The target was a bacterial dihydrofolate reductase, the enzyme that reduces dihydrofolate to tetrahydrofolate. The binding site spanned helices and loops, where a patch of leucine and isoleucine side chains lay among several arginines, lysines and aspartates.

Target sequence: MSVVLIAALGRNRVIGRDNDLPWRIREDLAHFKQLTLGHTLVMGRKTYDSIGRPLPGRRTVVITRQTEWSTPGVEVAHSLDDALKLADGNDVFVAGGGEIYRLALPSADRLELTEVDQSPAGDVTFPELDPTAWTETAREPHDGFSFVSYVRA

The starting design, a helical minibinder of 91 residues: MNEKDYNVVMQLPFIVGQMDPSEEKKMDEQEKLIDKIAKLLKKPDYEKDADKIEKYLDQIIEIASDLPPMFKEAFESTKELALKNIKEALQ

Structure prediction before any mutation:
């Protein structure tokens, strides 16, 4: 089982602002789909709410402290460890938000980041990476952003 | 602008993003309609434009009519929630 963090972030590590994305990049949505299709997605409840529904072709696990929260097509976990147990040895893509990324980072084997060439205002950030702990293995530049892969050093 | 109404409408790009890349023309048309709705929702009296917002949502749904049914269903579900919220704001 690999634990992969997948995120889009600005130069200032902003990944979102309250109830809005600071960018809308069609190539990033396509890249996200390509990487995650057929796999398990793990996310926080706020991130799930912003998408509004389970994404087709992916097994969706939502982490929430709310004991009675449920919705059709979604498995619910009350901790990261429980979410990883639900994946039952399959690869896991962690799709945010900021708190969930911070919880998952110690368990992460890989990062699949979209590094956007912007520094927008925002109150939600991706955790700071220790550059000695993560090795860049691929970089695909595009106009205004890059798809960048990391593995744990 | 009411962030609740805006947030519901901004679920639409995620639905569009799941479409097959071969549907690029339909995706372009739908994104233009989403932008028109978003522009109306930024106005302080956007509730008066509920009929226009509904018309744009109906056009997004019609564009999806020959796609796998899950897309039309997703757009319709989002339309129902968006209009319910806007109608509540009128009351």
């Amino acid at each position: 089982m690999s634990v992969v963090l997948i995120a889009a972030l600005g130069r200032n590590r902003v990944i979102g602002r309250d109830n809005d994305l600071p960018w809308r990049i069609r190539e990033d949505l396509a890249h996200f789909k390509q990487l995650t299709l057929g796999h398990t997605l793990v996310m926080g409840r706020k991130t799930y709410d912003s998408i509004g529904r389970p994404l087709p072709g992916r097994r969706t696990v939502v982490i929430t402290r709310q004991t009675e929260w449920s919705t059709p097509g979604v498995e619910v976990a009350h901790s990261l460890d429980d979410a990883l147990k639900l994946a039952d040895g399959n690869d896991v893509f962690v799709a945010g938000g900021g708190e969930i990324y911070r919880l998952a980072l110690p368990s992460a084997d890989r990062l699949e980041l979209t590094e956007v060439d912007q520094s927008p205002a925002g109150d939600v950030t991706f955790p700071e990476l220790d550059p000695t702990a993560w090795t860049e293995t691929a970089r695909e530049p595009h106009d205004g952003f890059s798809f960048v892969s990391y593995v744990r050093a | 602008m009411n962030e609740k109404d805006y947030n519901v409408v901004m679920q639409l790009p995620f639905i569009v993003g799941q479409m097959d890349p071969s549907e690029e023309k339909k995706m372009d048309e739908q994104e233009k309609l989403i932008d028109k709705i978003a522009k109306l929702l930024k106005k302080p009296d956007y509730e008066k434009d509920a009929d226009k917002i509904e018309k744009y949502l109906d056009q997004i749904i019609e564009i999806a009519s020959d796609l796998p049914p899950m897309f039309k269903e997703a757009f319709e579900s989002t339309k129902e929630l968006a209009l319910k919220n806007i109608k509540e704001a009128l009351q």

All structures and binding effects described here were predicted by computation, and none was measured.

In the starting model, the binder's first helix placed F14 against the target's L21, L29 and I51. Acidic residues on its second helix paired with the target's R24 and R26, and its fourth helix met the target's R53 and P56. At each step, a script made one mutation in the baseline, meaning the best design up to that point.

## Step 1: Q to W at position 18

Changing Q to W at position 18, in the binder's first helix, was predicted to impair binding severely. The glutamine had hydrogen bonded to the target's R58, rested against L55 and made a backbone hydrogen bond with K33. Tryptophan is far bulkier and probably could not reproduce the bond to the arginine, although the variant gave no reliable pose to confirm this. The starting design remained the baseline.

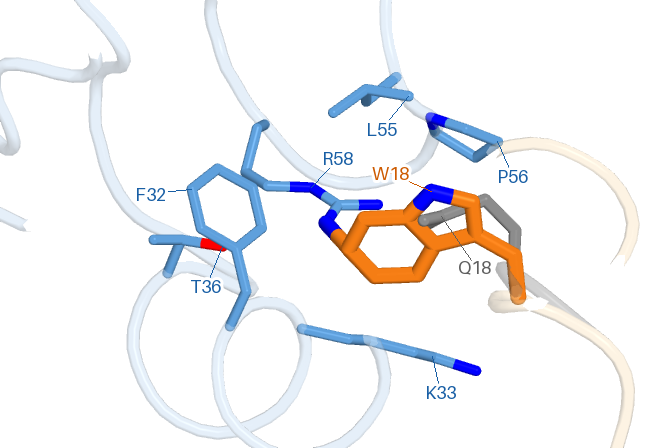
Q to W at position 18, with the old side chain in gray, the new one in orange and the target's F32, K33, T36, L55, P56 and R58 in blue. These views use one predicted model apiece and draw its polar contacts as dashes; some don't hold up in repeat predictions, and the text doesn't count them.

## Step 2: M to H at position 19

With M to H at position 19, in the loop after the first helix, the design was predicted to bind much more weakly. The methionine had only grazed the target's K33, and the variant could not be placed with confidence. So slight a contact did not explain so large a loss, though methionine may have helped hold the binder's loop in shape. The mutation was dropped.

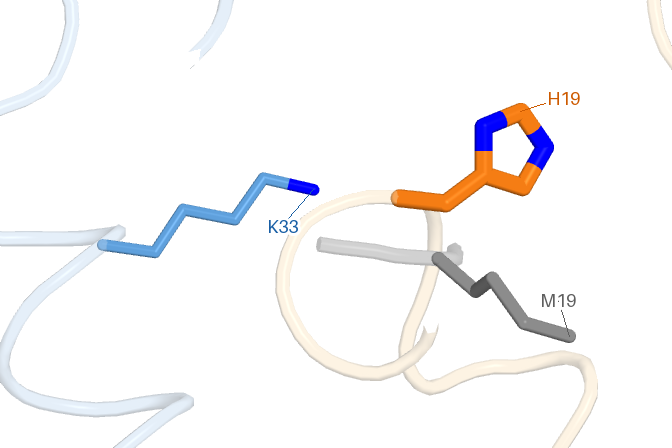
M to H at position 19 near the target's K33, with the variant laid onto the earlier design's pose.

## Step 3: I to E at position 34

The mutation I to E at position 34, in the second helix, was predicted to weaken binding greatly and was not kept. The isoleucine had made only marginal contact with the target's R24. A glutamate near an arginine might have formed a salt bridge, but no dependable complex emerged. One possibility was that the charge disrupted hydrophobic packing within the binder itself.

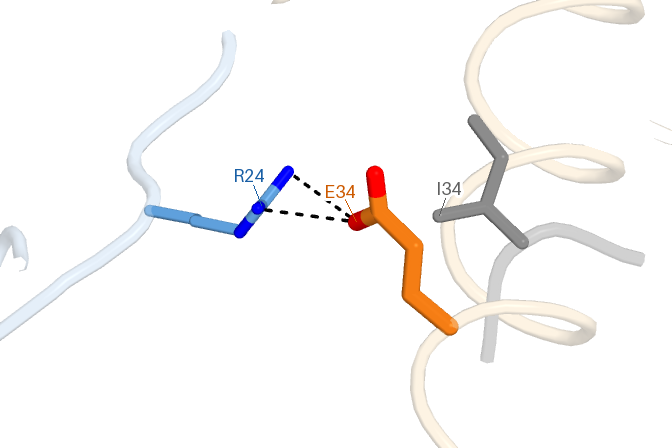
I to E at position 34, beside the target's R24.

## Step 4: G to I at position 17

A design carrying G to I at position 17, in the first helix, was predicted to bind far worse. The glycine had sat just within reach of the target's L29 and K33. Having no side chain, it may have allowed a close approach that a branched isoleucine would block. The variant's placement was uncertain, and the baseline kept its glycine.

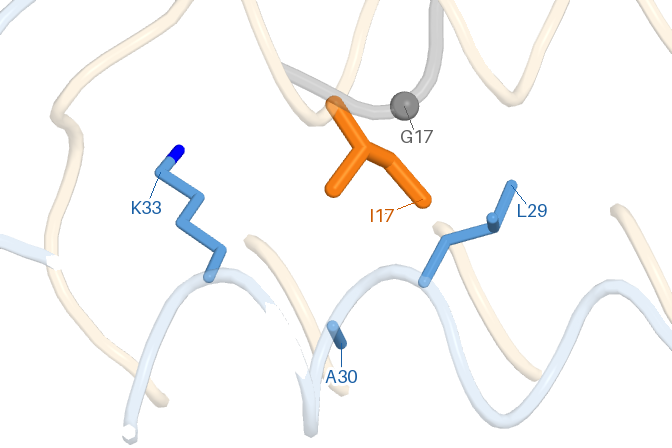
G to I at position 17, with the target's L29, A30 and K33.

## Step 5: A to V at position 74

In the fourth helix, A to V at position 74 was predicted to impair binding. The alanine had nestled against the target's R53 and shared a backbone hydrogen bond with it, whereas valine yielded no trustworthy pose. Valine is larger and less suited to helices, so it may have crowded the arginine or shifted the backbone. Alanine stayed.

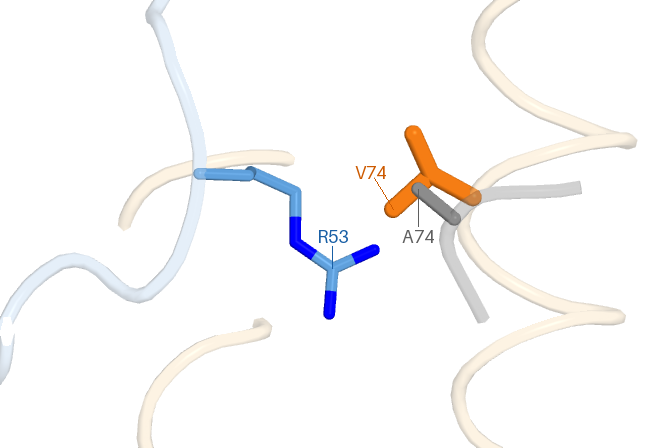
A to V at position 74, next to the target's R53.

## Step 6: F to H at position 14

Swapping F to H at position 14, in the first helix, was predicted to leave binding about the same. Phenylalanine had touched the target's L21, L29 and I51, and the smaller, more polar histidine retained only I51. Elsewhere, the binder's Y6 gained a hydrogen bond and packing with the target's D20, which may have offset the loss. With no clear gain, the baseline was unchanged.

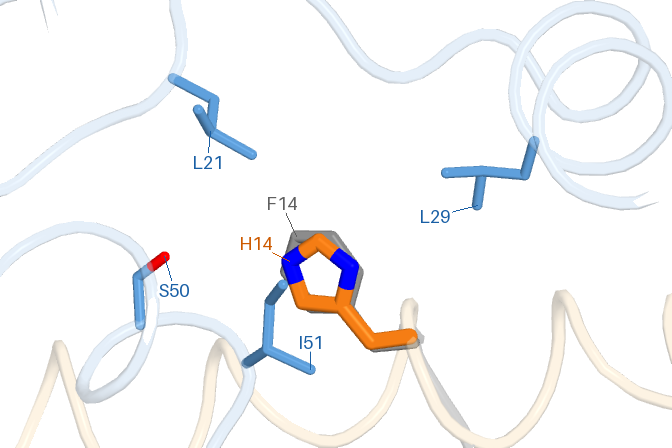
F to H at position 14, among the target's L21, L29, S50 and I51.

## Step 7: E to G at position 31

After E to G at position 31, in the second helix, the binder was predicted to bind more weakly. The glutamate had formed a salt bridge with the target's R26, and without it the binder found no convincing position on the target. Glycine both removes the charge and tends to loosen a helix, so either effect could have contributed. The mutation was set aside.

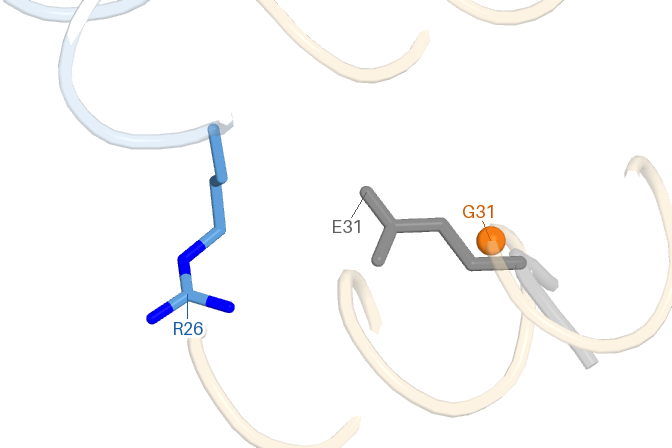
E to G at position 31, with the target's R26.

## Step 8: M to Y at position 27

Also in the second helix, M to Y at position 27 was predicted to weaken binding. The methionine had lain against the target's R26, the arginine that the binder's D28 and E31 held by charge. A rigid aromatic ring may have fitted this cluster less well than a flexible chain, but the new complex was too uncertain to show its contacts. Methionine was retained.

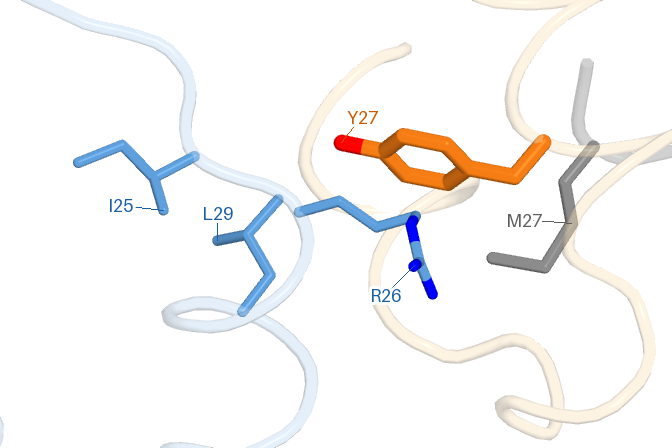
M to Y at position 27, alongside the target's I25, R26 and L29.

## Step 9: D to I at position 20

The variant with D to I at position 20, in the loop between the first two helices, was predicted to bind worse and was discarded. The aspartate had merely brushed the target's K33, and the variant had no reliable pose, so direct contacts explained little. The negative charge might have attracted the lysine from a distance, or the aspartate might have stabilized the binder's turn.

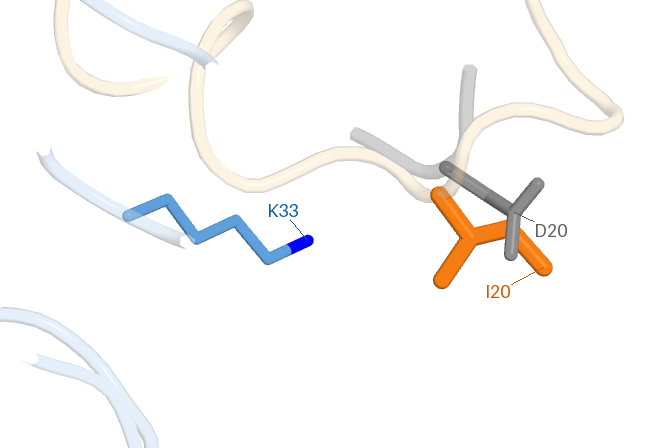
D to I at position 20, near the target's K33.

## Step 10: P to V at position 13

Changing P to V at position 13, in the first helix, was predicted to impair binding sharply. The proline had leaned on the target's R24, while the valine variant could not be positioned with any certainty. Proline constrains the backbone, and valine may have altered that local shape without adding a useful contact in return. The starting design was still the baseline.

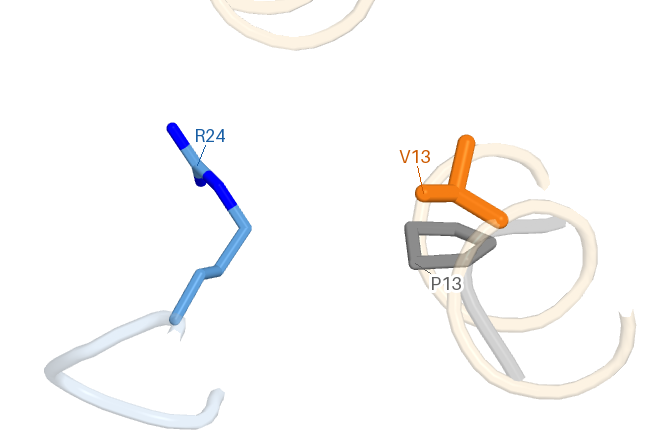
P to V at position 13, beside the target's R24.

## Step 11: M to I at position 27

With M to I at position 27, the design was predicted to bind more weakly, so the baseline stood. Methionine's packing against the target's R26 gave way to a poorly defined complex. Since tyrosine had also fallen short here, a largely nonpolar side chain did not seem to be enough. Both results suggested that methionine's slender, flexible shape suited the space beside the arginine.

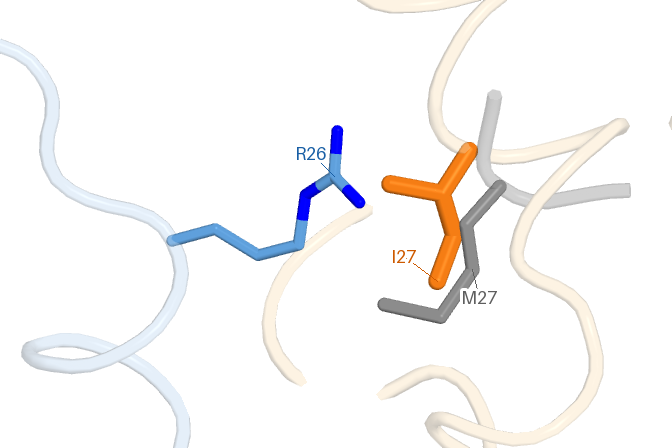
M to I at position 27, next to the target's R26.

## Step 12: Q to E at position 18

The mutation Q to E at position 18 was predicted to improve binding greatly. Glutamine's hydrogen bond to the target's R58 became a salt bridge. The glutamate also preserved the backbone hydrogen bond with the target's K33 and the contact with L55, while adding packing against K33 and P56.

Unlike the tryptophan tried earlier, glutamate has almost the same shape as glutamine. It probably preserved the fit while bringing a negative charge to a positive part of the target. This design became the new baseline.

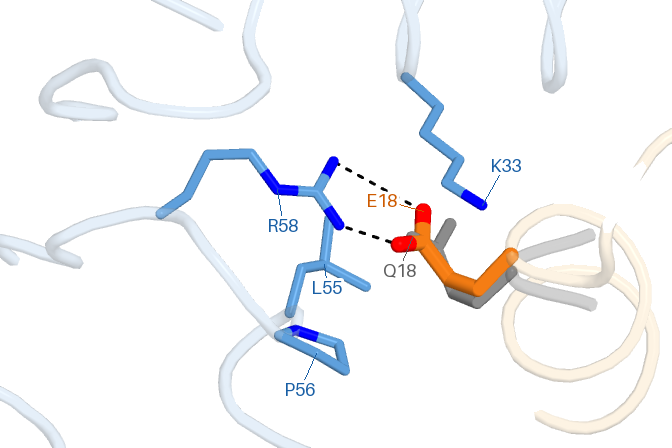
Q to E at position 18, with the target's K33, L55, P56 and R58.

## Step 13: P to I at position 13

Made on the baseline containing E18, P to I at position 13 was predicted to strengthen binding by a wide margin. Where proline had met only the target's R24, isoleucine reached L21 as well. Other contacts shifted too: the binder's M1 gained a backbone hydrogen bond with the target's N19, and the binder's N7 settled against the target's D49. Less favorably, the binder's E3 came near the like-charged D49, and the binder's F14 lost contact with the target's S50.

Isoleucine is just one carbon larger than valine, and that extra reach toward a hydrophobic neighbor may have separated their outcomes. However, valine had been tried before the binder had E18, so the comparison was not exact. The baseline now carried both I13 and E18.

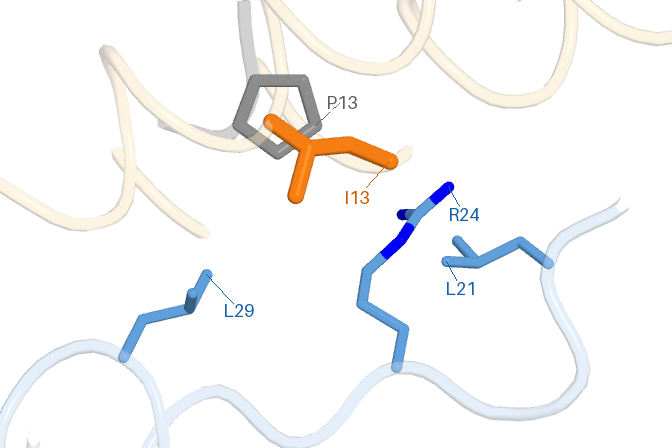
P to I at position 13, among the target's L21, R24 and L29.

## Step 14: E to N at position 31

A design with E to N at position 31 was predicted to bind far worse and was not carried forward. Glutamate's salt bridge to the target's R26 was unavailable to the shorter, neutral asparagine, and no credible pose emerged. Together with the glycine result, this suggested that the position needed glutamate's charge, its reach or its greater tendency to form a helix.

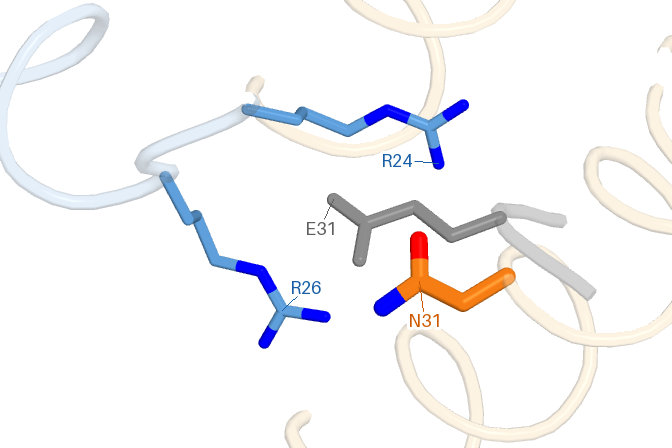
E to N at position 31 near the target's R24 and R26, with the variant superimposed on the earlier design's pose.

## Step 15: F to I at position 14

Changing F to I at position 14 was predicted to make little difference to binding. In this baseline, phenylalanine lay against the target's L29 and I51, and isoleucine kept only I51. Histidine had preserved that same contact with a similar outcome, which suggested that the phenyl ring's wider packing was dispensable. The baseline kept F14.

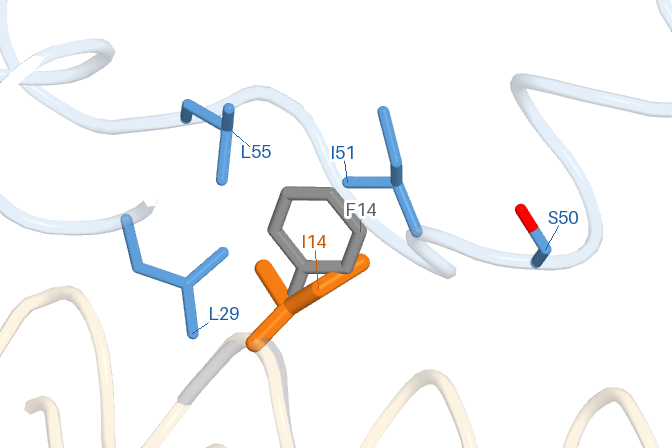
F to I at position 14, with the target's L29, S50, I51 and L55.

## The best design and what the target favored

The best design combined P to I at position 13 with Q to E at position 18. It was predicted to bind much more tightly than the starting design, and its interface was modelled with confidence.

Final sequence: MNEKDYNVVMQLIFIVGEMDPSEEKKMDEQEKLIDKIAKLLKKPDYEKDADKIEKYLDQIIEIASDLPPMFKEAFESTKELALKNIKEALQ

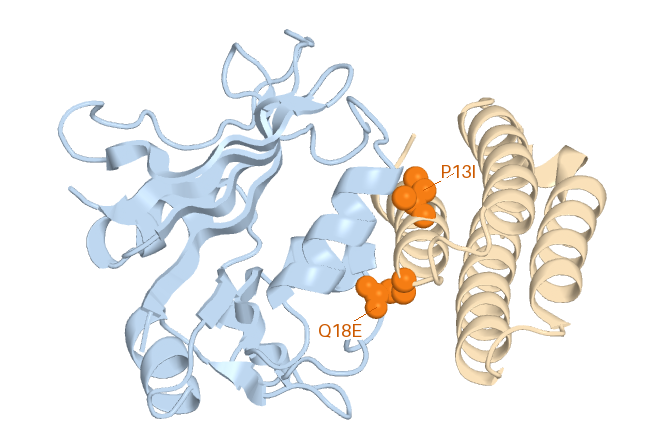
The whole final complex, with the target in pale blue, the binder in pale orange and the changed side chains, I13 and E18, as orange spheres.

The predictions favored a binder that covered the target's hydrophobic patch and met the nearby arginines with acidic side chains. Glutamate at binder position 18 paired with the target's R58, and glutamate at 31 with the target's R26. Isoleucine at binder position 13 reached the target's L21 and R24, while position 14 accepted three different side chains, each touching the target's I51. Flexible methionine was preferred at 27, and small residues at 17 and 74.

Other modelled contacts were never tested by mutation. The binder's D28 and D35 formed salt bridges with the target's R26 and R24, respectively, its Q11 hydrogen bonded to the target's backbone at D49 and S50, and its I15 and T78 engaged the target's R53.

The predictions argued against a bulky ring at 18, loss of the glutamate at 31, aromatic or branched replacements at 27, and larger, branched residues at 17 or 74. Valine at 13 also fared poorly, at least in the starting design. They likewise favored keeping the binder's M19, D20 and I34, where the replacements tried were predicted to weaken binding even though the original residues scarcely met the target.